Side-chain swaps in a minibinder against a polyketide cyclase

The target is a polyketide cyclase from Desulfovibrionaceae.

Target sequence: MVQFDLVTLWRIGSGLTEVWDAITRPASWPQWWRGLEVAEELDRGRADGIGNRQRFQWKGALPYRLTTELTIRRIDPLSMIQGEASGDVTGTGTWRFACADGITLVHHEWRVRATAPRLKFLASVARPLVCWNHGRIMAWGAQGLARHLGATCLRVERRTTA

Starting binder sequence: EEKEPEFAYWSKKKKEFVELDEDDMDLIIESVDELLKLFDKYGAEEPKDKDKFYEYMSKTKVNKKMIKKGFQKGYSFYLGDEEPFPLLGY

The two are predicted to dock like this:
Amino acid sequence: MVQFDLVTLWRIGSGLTEVWDAITRPASWPQWWRGLEVAEELDRGRADGIGNRQRFQWKGALPYRLTTELTIRRIDPLSMIQGEASGDVTGTGTWRFACADGITLVHHEWRVRATAPRLKFLASVARPLVCWNHGRIMAWGAQGLARHLGATCLRVERRTTA
Amino acid sequence: EEKEPEFAYWSKKKKEFVELDEDDMDLIIESVDELLKLFDKYGAEEPKDKDKFYEYMSKTKVNKKMIKKGFQKGYSFYLGDEEPFPLLGY
Repeated sequence: MVQFDLVTLWRIGSGLTEVWDAITRPASWPQWWRGLEVAEELDRGRADGIGNRQRFQWKGALPYRLTTELTIRRIDPLSMIQGEASGDVTGTGTWRFACADGITLVHHEWRVRATAPRLKFLASVARPLVCWNHGRIMAWGAQGLARHLGATCLRVERRTTA
Repeated sequence: EEKEPEFAYWSKKKKEFVELDEDDMDLIIESVDELLKLFDKYGAEEPKDKDKFYEYMSKTKVNKKMIKKGFQKGYSFYLGDEEPFPLLGY
């Protein structure tokens, strides 16, 4: 059962290719993504990127760290990237992209359950804070990406699925 | 320096977002610290003795501070469409 189904939408005043390139190069994320302390490639995967496995260590606004690994399972160039999440959580992360009128829409869906004992505990007694912390990390990403590209972060929105 | 959103709640009375002050933020961070210390004390799995765990929770400053600050100030964290911070310490 999925404990978290968190959706974030970014509106970035930059072109699709520039946004896609930045998001598909996670080794560079620590340069612009506040709260990302470690980005380490564990497995390069295939030439097309399938099977690429990246480890991330995040520190959000709350006093704990998250270690996640994403293994890329599907890539539709300039459109979608989906990875299998493991580490402190298990589930999926999906990035989707669209562009209109020079604005790139980035849709990120985080569908996971906690597997780390400390996170399972916090999820059971303080779930809204865990969700809020995710939202802060994603907001920092939108702001950092826009700054990295010399663009404007036009909007960050969060949704919960019904 | 780039302006960042702070913790805020929606005030139904004022019909506006009201920013949490630093004391409220410190209480929230301290409360998460205390929750993690409780977890560490009982080990890496769910408490084997739930009655002892809830007895300890009832005596900690975390629950009293959070209940006092949350209820007395009518807290609702600004999470966009997210729900307010849950109550701790029945």

Every structure described here, and every gain, loss or lack of change, is estimated by computation rather than measured.

The first mutant puts phenylalanine in place of Val32, in the binder's first helix, and the predicted effect is neutral. Neither version can be placed reliably on the target, so there are no contacts to compare. The starting design remains the running best.

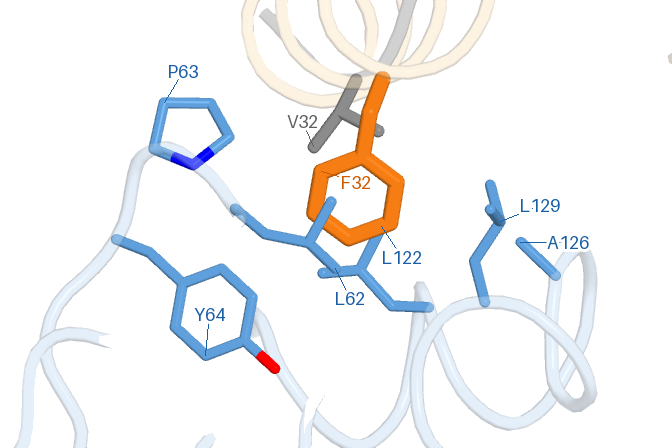
Phenylalanine (orange) in place of binder Val32 (gray), with target residues in blue, including Leu62, Pro63, Tyr64 and Leu122. Only one of the repeated predictions is pictured each time, with dashes for its possible hydrogen bonds; only those that persist from model to model count as bonds in the text.

Phenylalanine in place of Leu36, one turn along the same helix, has a positive predicted effect. The binder now takes up a well-defined position, with the new ring against the target's Tyr64, Arg118 and Leu122. A broad aromatic face probably fills this patch better than leucine does, and even arginine offers a ring something to rest on. Phe36 joins the running best.

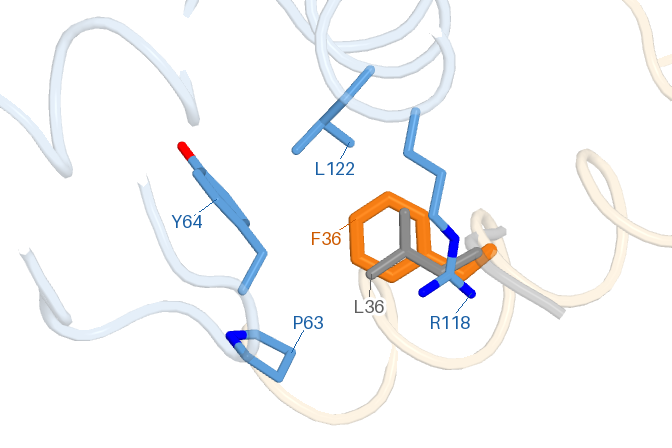
Phenylalanine in place of binder Leu36, with target Pro63, Tyr64, Arg118 and Leu122.

The next mutant combines glycine in place of Ile29 with aspartate in place of Phe36, and the predicted effect is strongly negative. Ile29 had rested on target Pro63, and Phe36 on target Tyr64, Arg118 and Leu122; now the binder has no dependable placement. Glycine removes a side chain and tends to loosen a helix, while aspartate brings a charge that is costly to bury. Either could be responsible, and neither is kept.

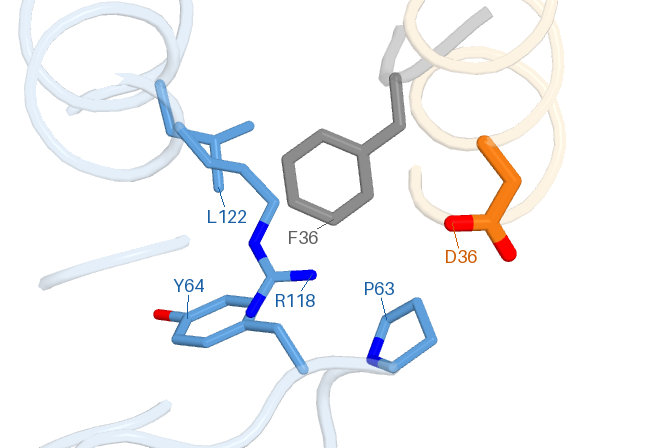
Aspartate in place of binder Phe36, with target Pro63, Tyr64, Arg118 and Leu122.

With glutamate in place of Gln72, in a binder loop, the predicted effect is negative. The glutamine has no consistent contact with the target, yet the mutant's position becomes uncertain. The contacts do not explain this result, and Gln72 stays.

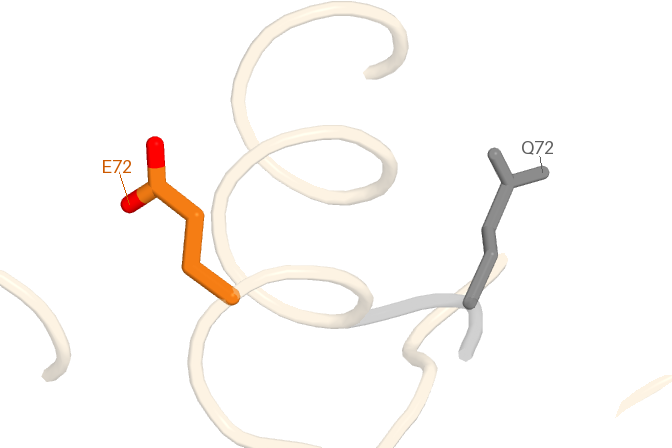
Glutamate in place of binder Gln72, overlaid on the earlier design's pose, with no target residue near enough to draw.

Leucine in place of Pro47, in the binder's second helix, gives a positive predicted effect. Proline touched target Phe121 and Val125, whereas leucine touches only Phe121. Binder Glu6 also loses its salt bridge to target Arg136, and binder Glu45 loses both a salt bridge to target Lys120 and a backbone hydrogen bond to target Phe121. These losses hardly account for a gain. Perhaps leucine suits the helix better, since proline restricts the backbone and lacks an amide hydrogen. Leu47 is carried forward.

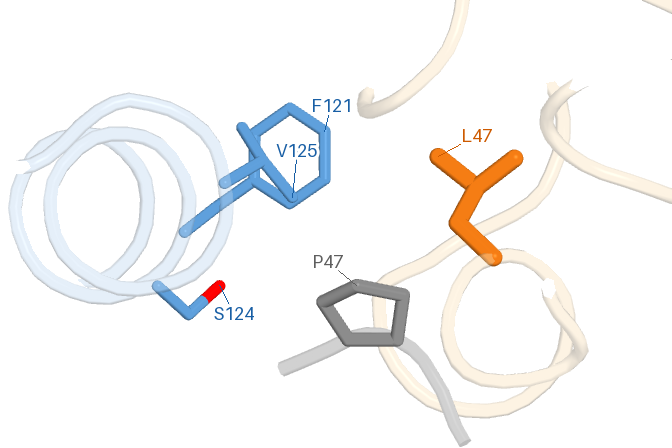
Leucine in place of binder Pro47, with target Phe121, Ser124 and Val125.

For glycine in place of Asn63, in the binder's fourth helix, the predicted effect is positive. Neither residue keeps contact with the target. Elsewhere, binder Ile29 gains packing on target Leu62, while binder Leu35 loses its packing on target Val125. The benefit seems indirect and its cause is unclear, but Gly63 enters the running best.

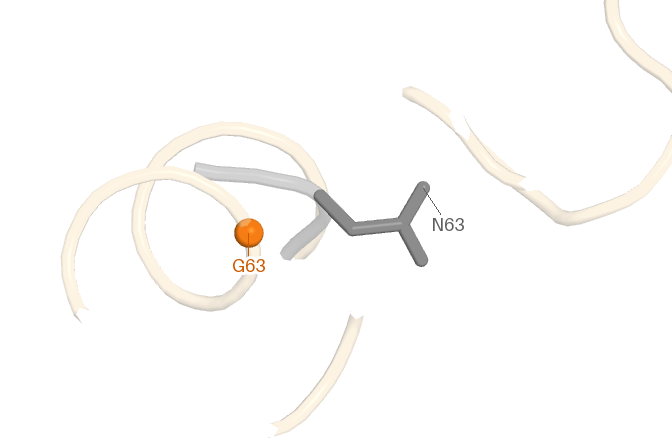
Glycine in place of binder Asn63, with no target residue close enough to show.

Aspartate in place of Tyr75 and asparagine in place of Pro86, both at binder loop positions, together have a positive predicted effect. Position 75 has no lasting target contact before or after, and position 86 only grazes target Val125 in either form. The interface offers no explanation, and the credit cannot be divided. Both swaps are kept.

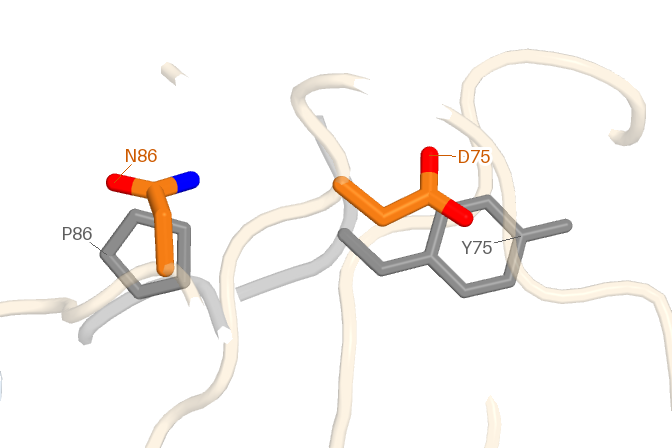
Aspartate in place of binder Tyr75 and asparagine in place of binder Pro86, with no target residue near enough to draw.

Back in the first helix, histidine in place of Ile28 is predicted to have a negative effect. Both side chains lie against target Leu129, but the binder shifts, and its Glu82 loses a salt bridge to target Arg127 and packing on target Thr160. A polar ring is plausibly a poorer partner for leucine than an aliphatic side chain is, even when the two still touch. The running best retains Ile28.

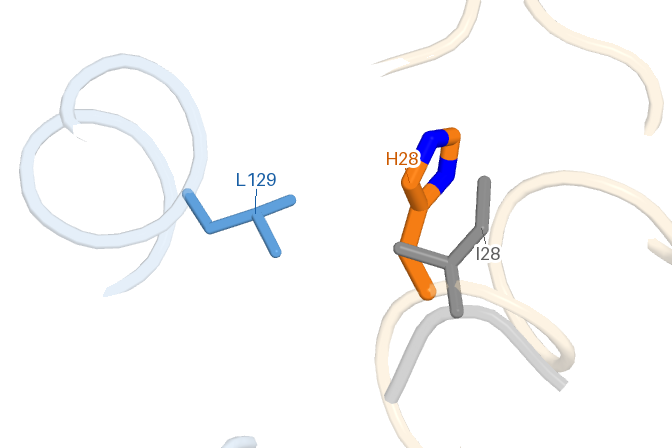
Histidine in place of binder Ile28, with target Leu129.

When methionine goes in place of Phe36, the predicted effect is negative. It still meets target Tyr64 and Arg118 but gives up Leu122, and binder Ile29 comes away from target Trp132. Since leucine and methionine both rank below phenylalanine here, hydrophobicity alone appears insufficient, and the ring's width and rigidity may matter. Phe36 stays.

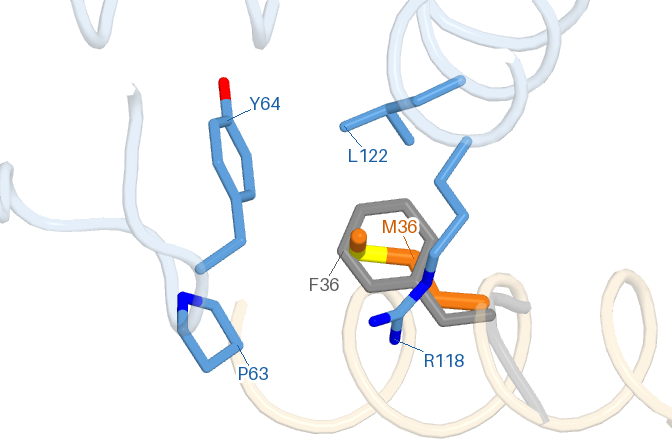
Methionine in place of binder Phe36, with target Pro63, Tyr64, Arg118 and Leu122.

Tyrosine in place of Phe39, further along the first helix, comes out neutral in the prediction. Either ring sits against target Pro117, Arg118 and Phe121. The shared aromatic portion seems to do the work, with the added hydroxyl tolerated but bringing no evident benefit. The running best is unchanged.

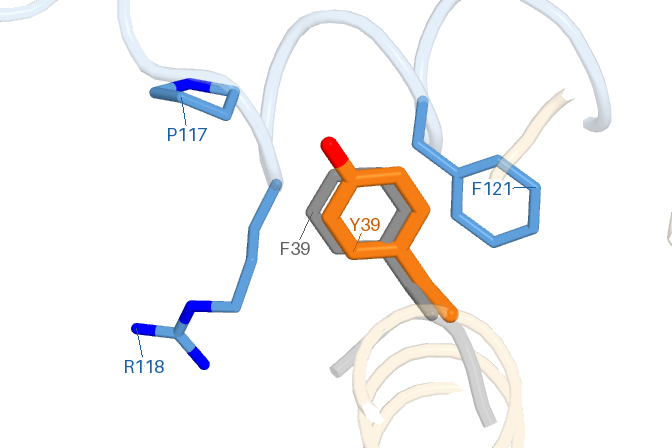
Tyrosine in place of binder Phe39, with target Pro117, Arg118 and Phe121.

Another mutant has leucine in place of Phe53, in the third helix, and isoleucine in place of Glu82, in a loop; its predicted effect is negative. Leu53 reaches target Val125, where phenylalanine had no regular partner. Ile82, however, loses everything the glutamate made with the target: a salt bridge to Arg127, a hydrogen bond to Thr160, and packing on Pro128 and Thr160. Binder Glu83 also stops packing on target Arg127. The loop's losses may outweigh the new contact, though neither swap is tested alone. Both are dropped.

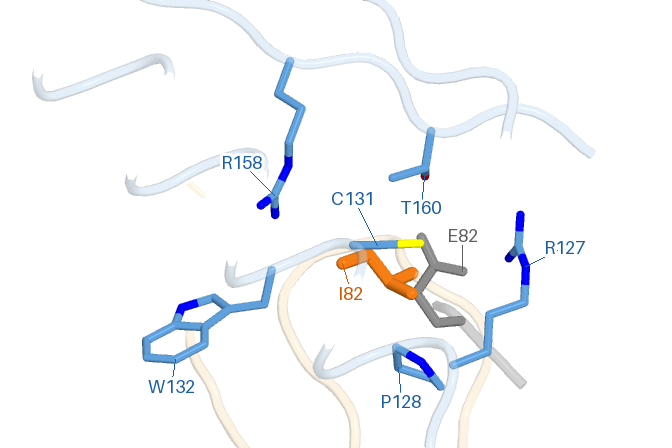
Isoleucine in place of binder Glu82, with target residues including Arg127, Pro128 and Thr160.

The predicted effect of leucine in place of Ile28 is neutral. Contact with target Leu129 becomes marginal, and binder Glu83 loses its salt bridge to target Arg127 and its packing on target Pro128. Set beside histidine, this suggests that aliphatic character at position 28 matters more than exact shape. Ile28 remains.

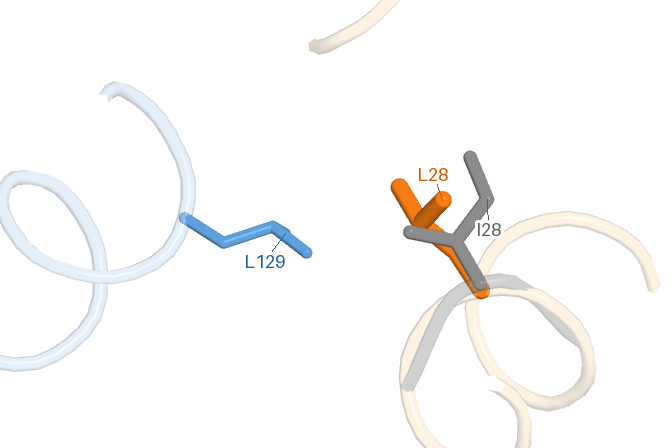
Leucine in place of binder Ile28, with target Leu129.

Valine in place of Phe39, paired with tryptophan in place of Ala44 in the second helix, has a large negative predicted effect. Valine keeps the ring's target partners, Pro117, Arg118 and Phe121, and tryptophan presses on target Lys120 and Phe121, where alanine only brushed Phe121. Binder Leu35 and Phe53 gain contacts with target Leu122 and Phe121, respectively. Meanwhile binder Ile29 trades target Leu62 and Trp132 for Pro63, and binder Glu82 loses its salt bridge to target Arg127.

New contacts, then, need not mean a better fit. Valine may cover its patch poorly and is less favorable in a helix, or the bulky tryptophan may push the interface out of register. The two possibilities cannot be separated, and the pair is set aside.

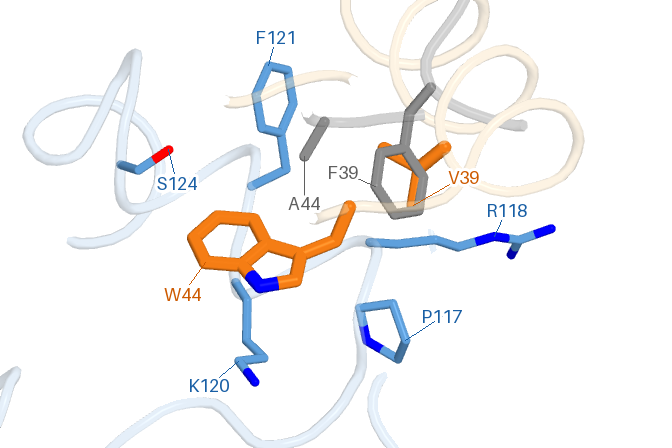
Valine in place of binder Phe39 and tryptophan in place of binder Ala44, with target residues including Pro117, Arg118, Lys120 and Phe121.

With tyrosine in place of Phe7, in a loop near the binder's amino terminus, the predicted effect is positive. The ring still lies against target Trp132, and the residue now hydrogen bonds to it as well. That bond is a likely source of the gain, which comes even though binder Leu79 and Glu82 stop packing on target Pro128 and Glu82 loses its salt bridge to target Arg127. That salt bridge therefore looks dispensable. Tyr7 becomes part of the running best.

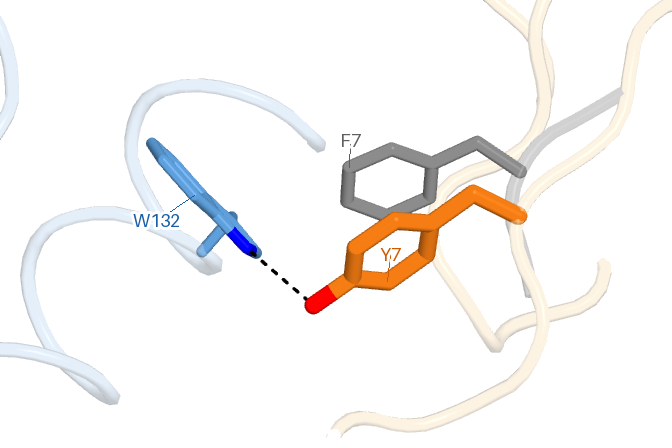
Tyrosine in place of binder Phe7, with target Trp132.

Glutamate in place of Asp40, in the first helix, has a neutral predicted effect. Aspartate forms a salt bridge with target Arg118, while the longer glutamate makes only glancing contact with it. The bridge may contribute little, as is common when water competes for both charges. Asp40 is retained.

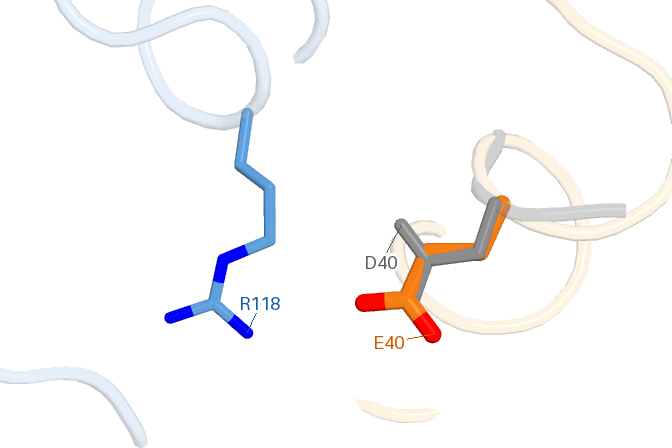
Glutamate in place of binder Asp40, with target Arg118.

For methionine in place of Val32, the predicted effect is strongly negative. Valine nestles among target Leu62, Pro63, Tyr64 and Leu122. Methionine keeps only Pro63 of these and extends to Leu129. In addition, binder Glu82 gains a salt bridge to target Arg158, and binder Glu83 loses packing on target Arg127. The site seems to fit a compact side chain better than a long one. Phenylalanine was neutral here earlier, but in a design with no reliable placement, which may have had little fit to lose. Val32 stays.

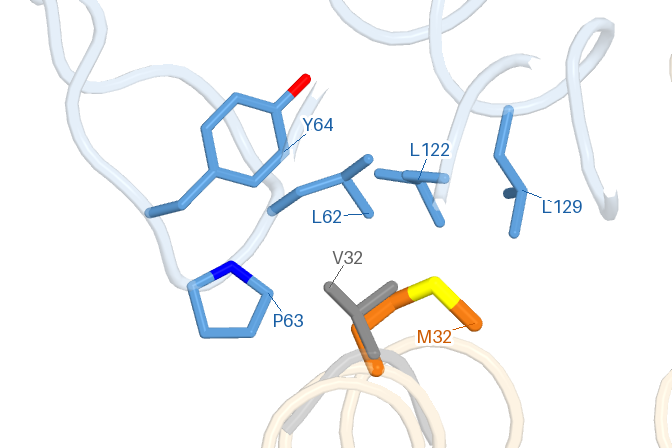
Methionine in place of binder Val32, with target Leu62, Pro63, Tyr64, Leu122 and Leu129.

At the neighboring position, isoleucine in place of Asp33 is neutral in its predicted effect. Both residues rest on target Pro63 despite their very different chemistry, which suggests that this contact is undemanding. The running best keeps Asp33.

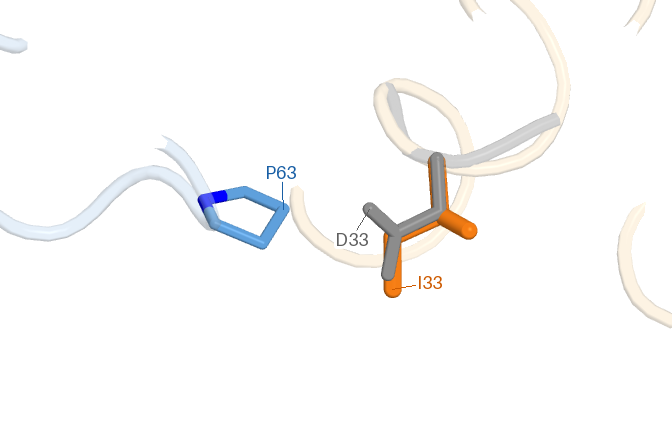
Isoleucine in place of binder Asp33, with target Pro63.

A mutant with isoleucine in place of Met25 and phenylalanine in place of Leu35, both in the first helix, shows a large negative predicted effect. Position 25 loses its contact with target Trp132, while Phe35 bears on target Phe121, Leu122 and Val125, which leucine only skimmed. New contacts form from binder Ile29, Ala44 and Glu82 to target Pro63, Phe121 and Cys131, respectively. However, binder Ile28, Ile29 and Val32 part from target Leu129, Trp132 and Leu62, in that order. The larger ring might lever the helix out of position, or the shorter isoleucine might release one end of it. Neither swap can be singled out, and neither is carried forward.

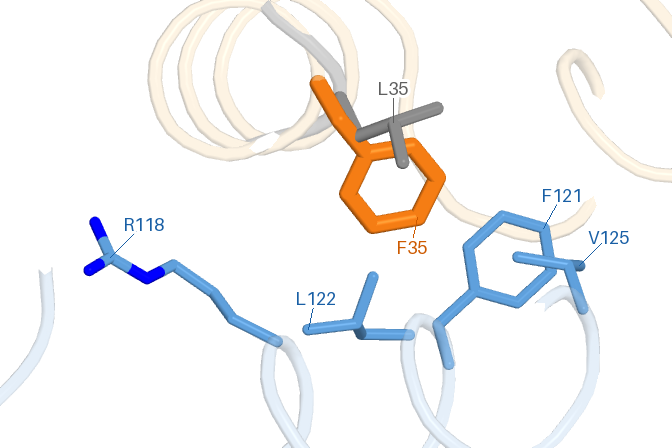
Phenylalanine in place of binder Leu35, with target Arg118, Phe121, Leu122 and Val125.

The best design overall differs from the start by Tyr7, Phe36, Leu47, Gly63, Asp75 and Asn86. Their combined predicted effect is strongly positive, and the interface is modelled with confidence.

Final binder sequence: EEKEPEYAYWSKKKKEFVELDEDDMDLIIESVDELFKLFDKYGAEELKDKDKFYEYMSKTKVGKKMIKKGFQKGDSFYLGDEEPFNLLGY

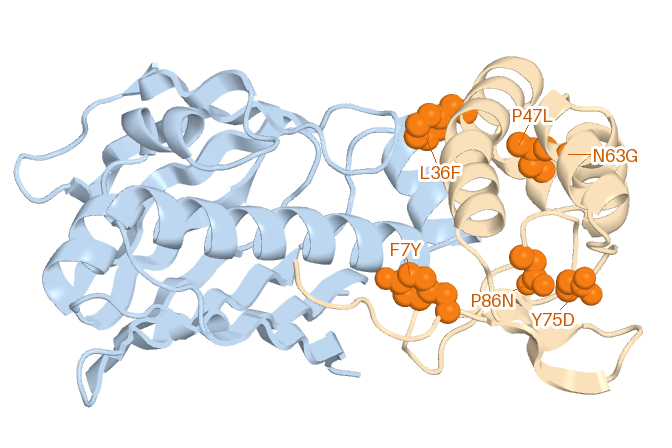
The whole final complex, with the target in pale blue, the binder in pale orange and the side chains that differ from the start as orange spheres.

Against this target, the predictions favor a largely hydrophobic face on the binder's first helix, with side chains matched in shape to their sites. Position 36 does best with phenylalanine against target Tyr64, Arg118 and Leu122, and position 32 with compact valine among target Leu62, Pro63, Tyr64 and Leu122. Position 28 accepts isoleucine or leucine beside target Leu129, and position 39 accepts phenylalanine or tyrosine against target Pro117, Arg118 and Phe121. Binder Met25 and Ile29 both reach target Trp132 and seem worth preserving, although each is changed only alongside another swap.

Around that helix, the predictions favor tyrosine at binder position 7, where it both packs and hydrogen bonds with target Trp132, and leucine over proline at 47, beside target Phe121. Binder Leu79, Glu83 and Phe85 together cover target Ala126 through Leu129, with Glu83 pairing with target Arg127, though no swap tests them directly. Binder positions 33 and 40 tolerate the alternatives tried, and Gly63 and the Asp75 and Asn86 pair are favored for reasons the contacts do not reveal.

The swaps to avoid in the binder, by these predictions, are histidine at 28, methionine at 32 or 36, and glutamate at 72. Also disfavored are the paired swaps that strip the helix's hydrophobic face, that shorten one contact residue while enlarging another, or that put leucine at 53 with isoleucine at 82. Overall, preserving the snug fit of the first helix appears to count for more than adding bulk or holding on to any one salt bridge.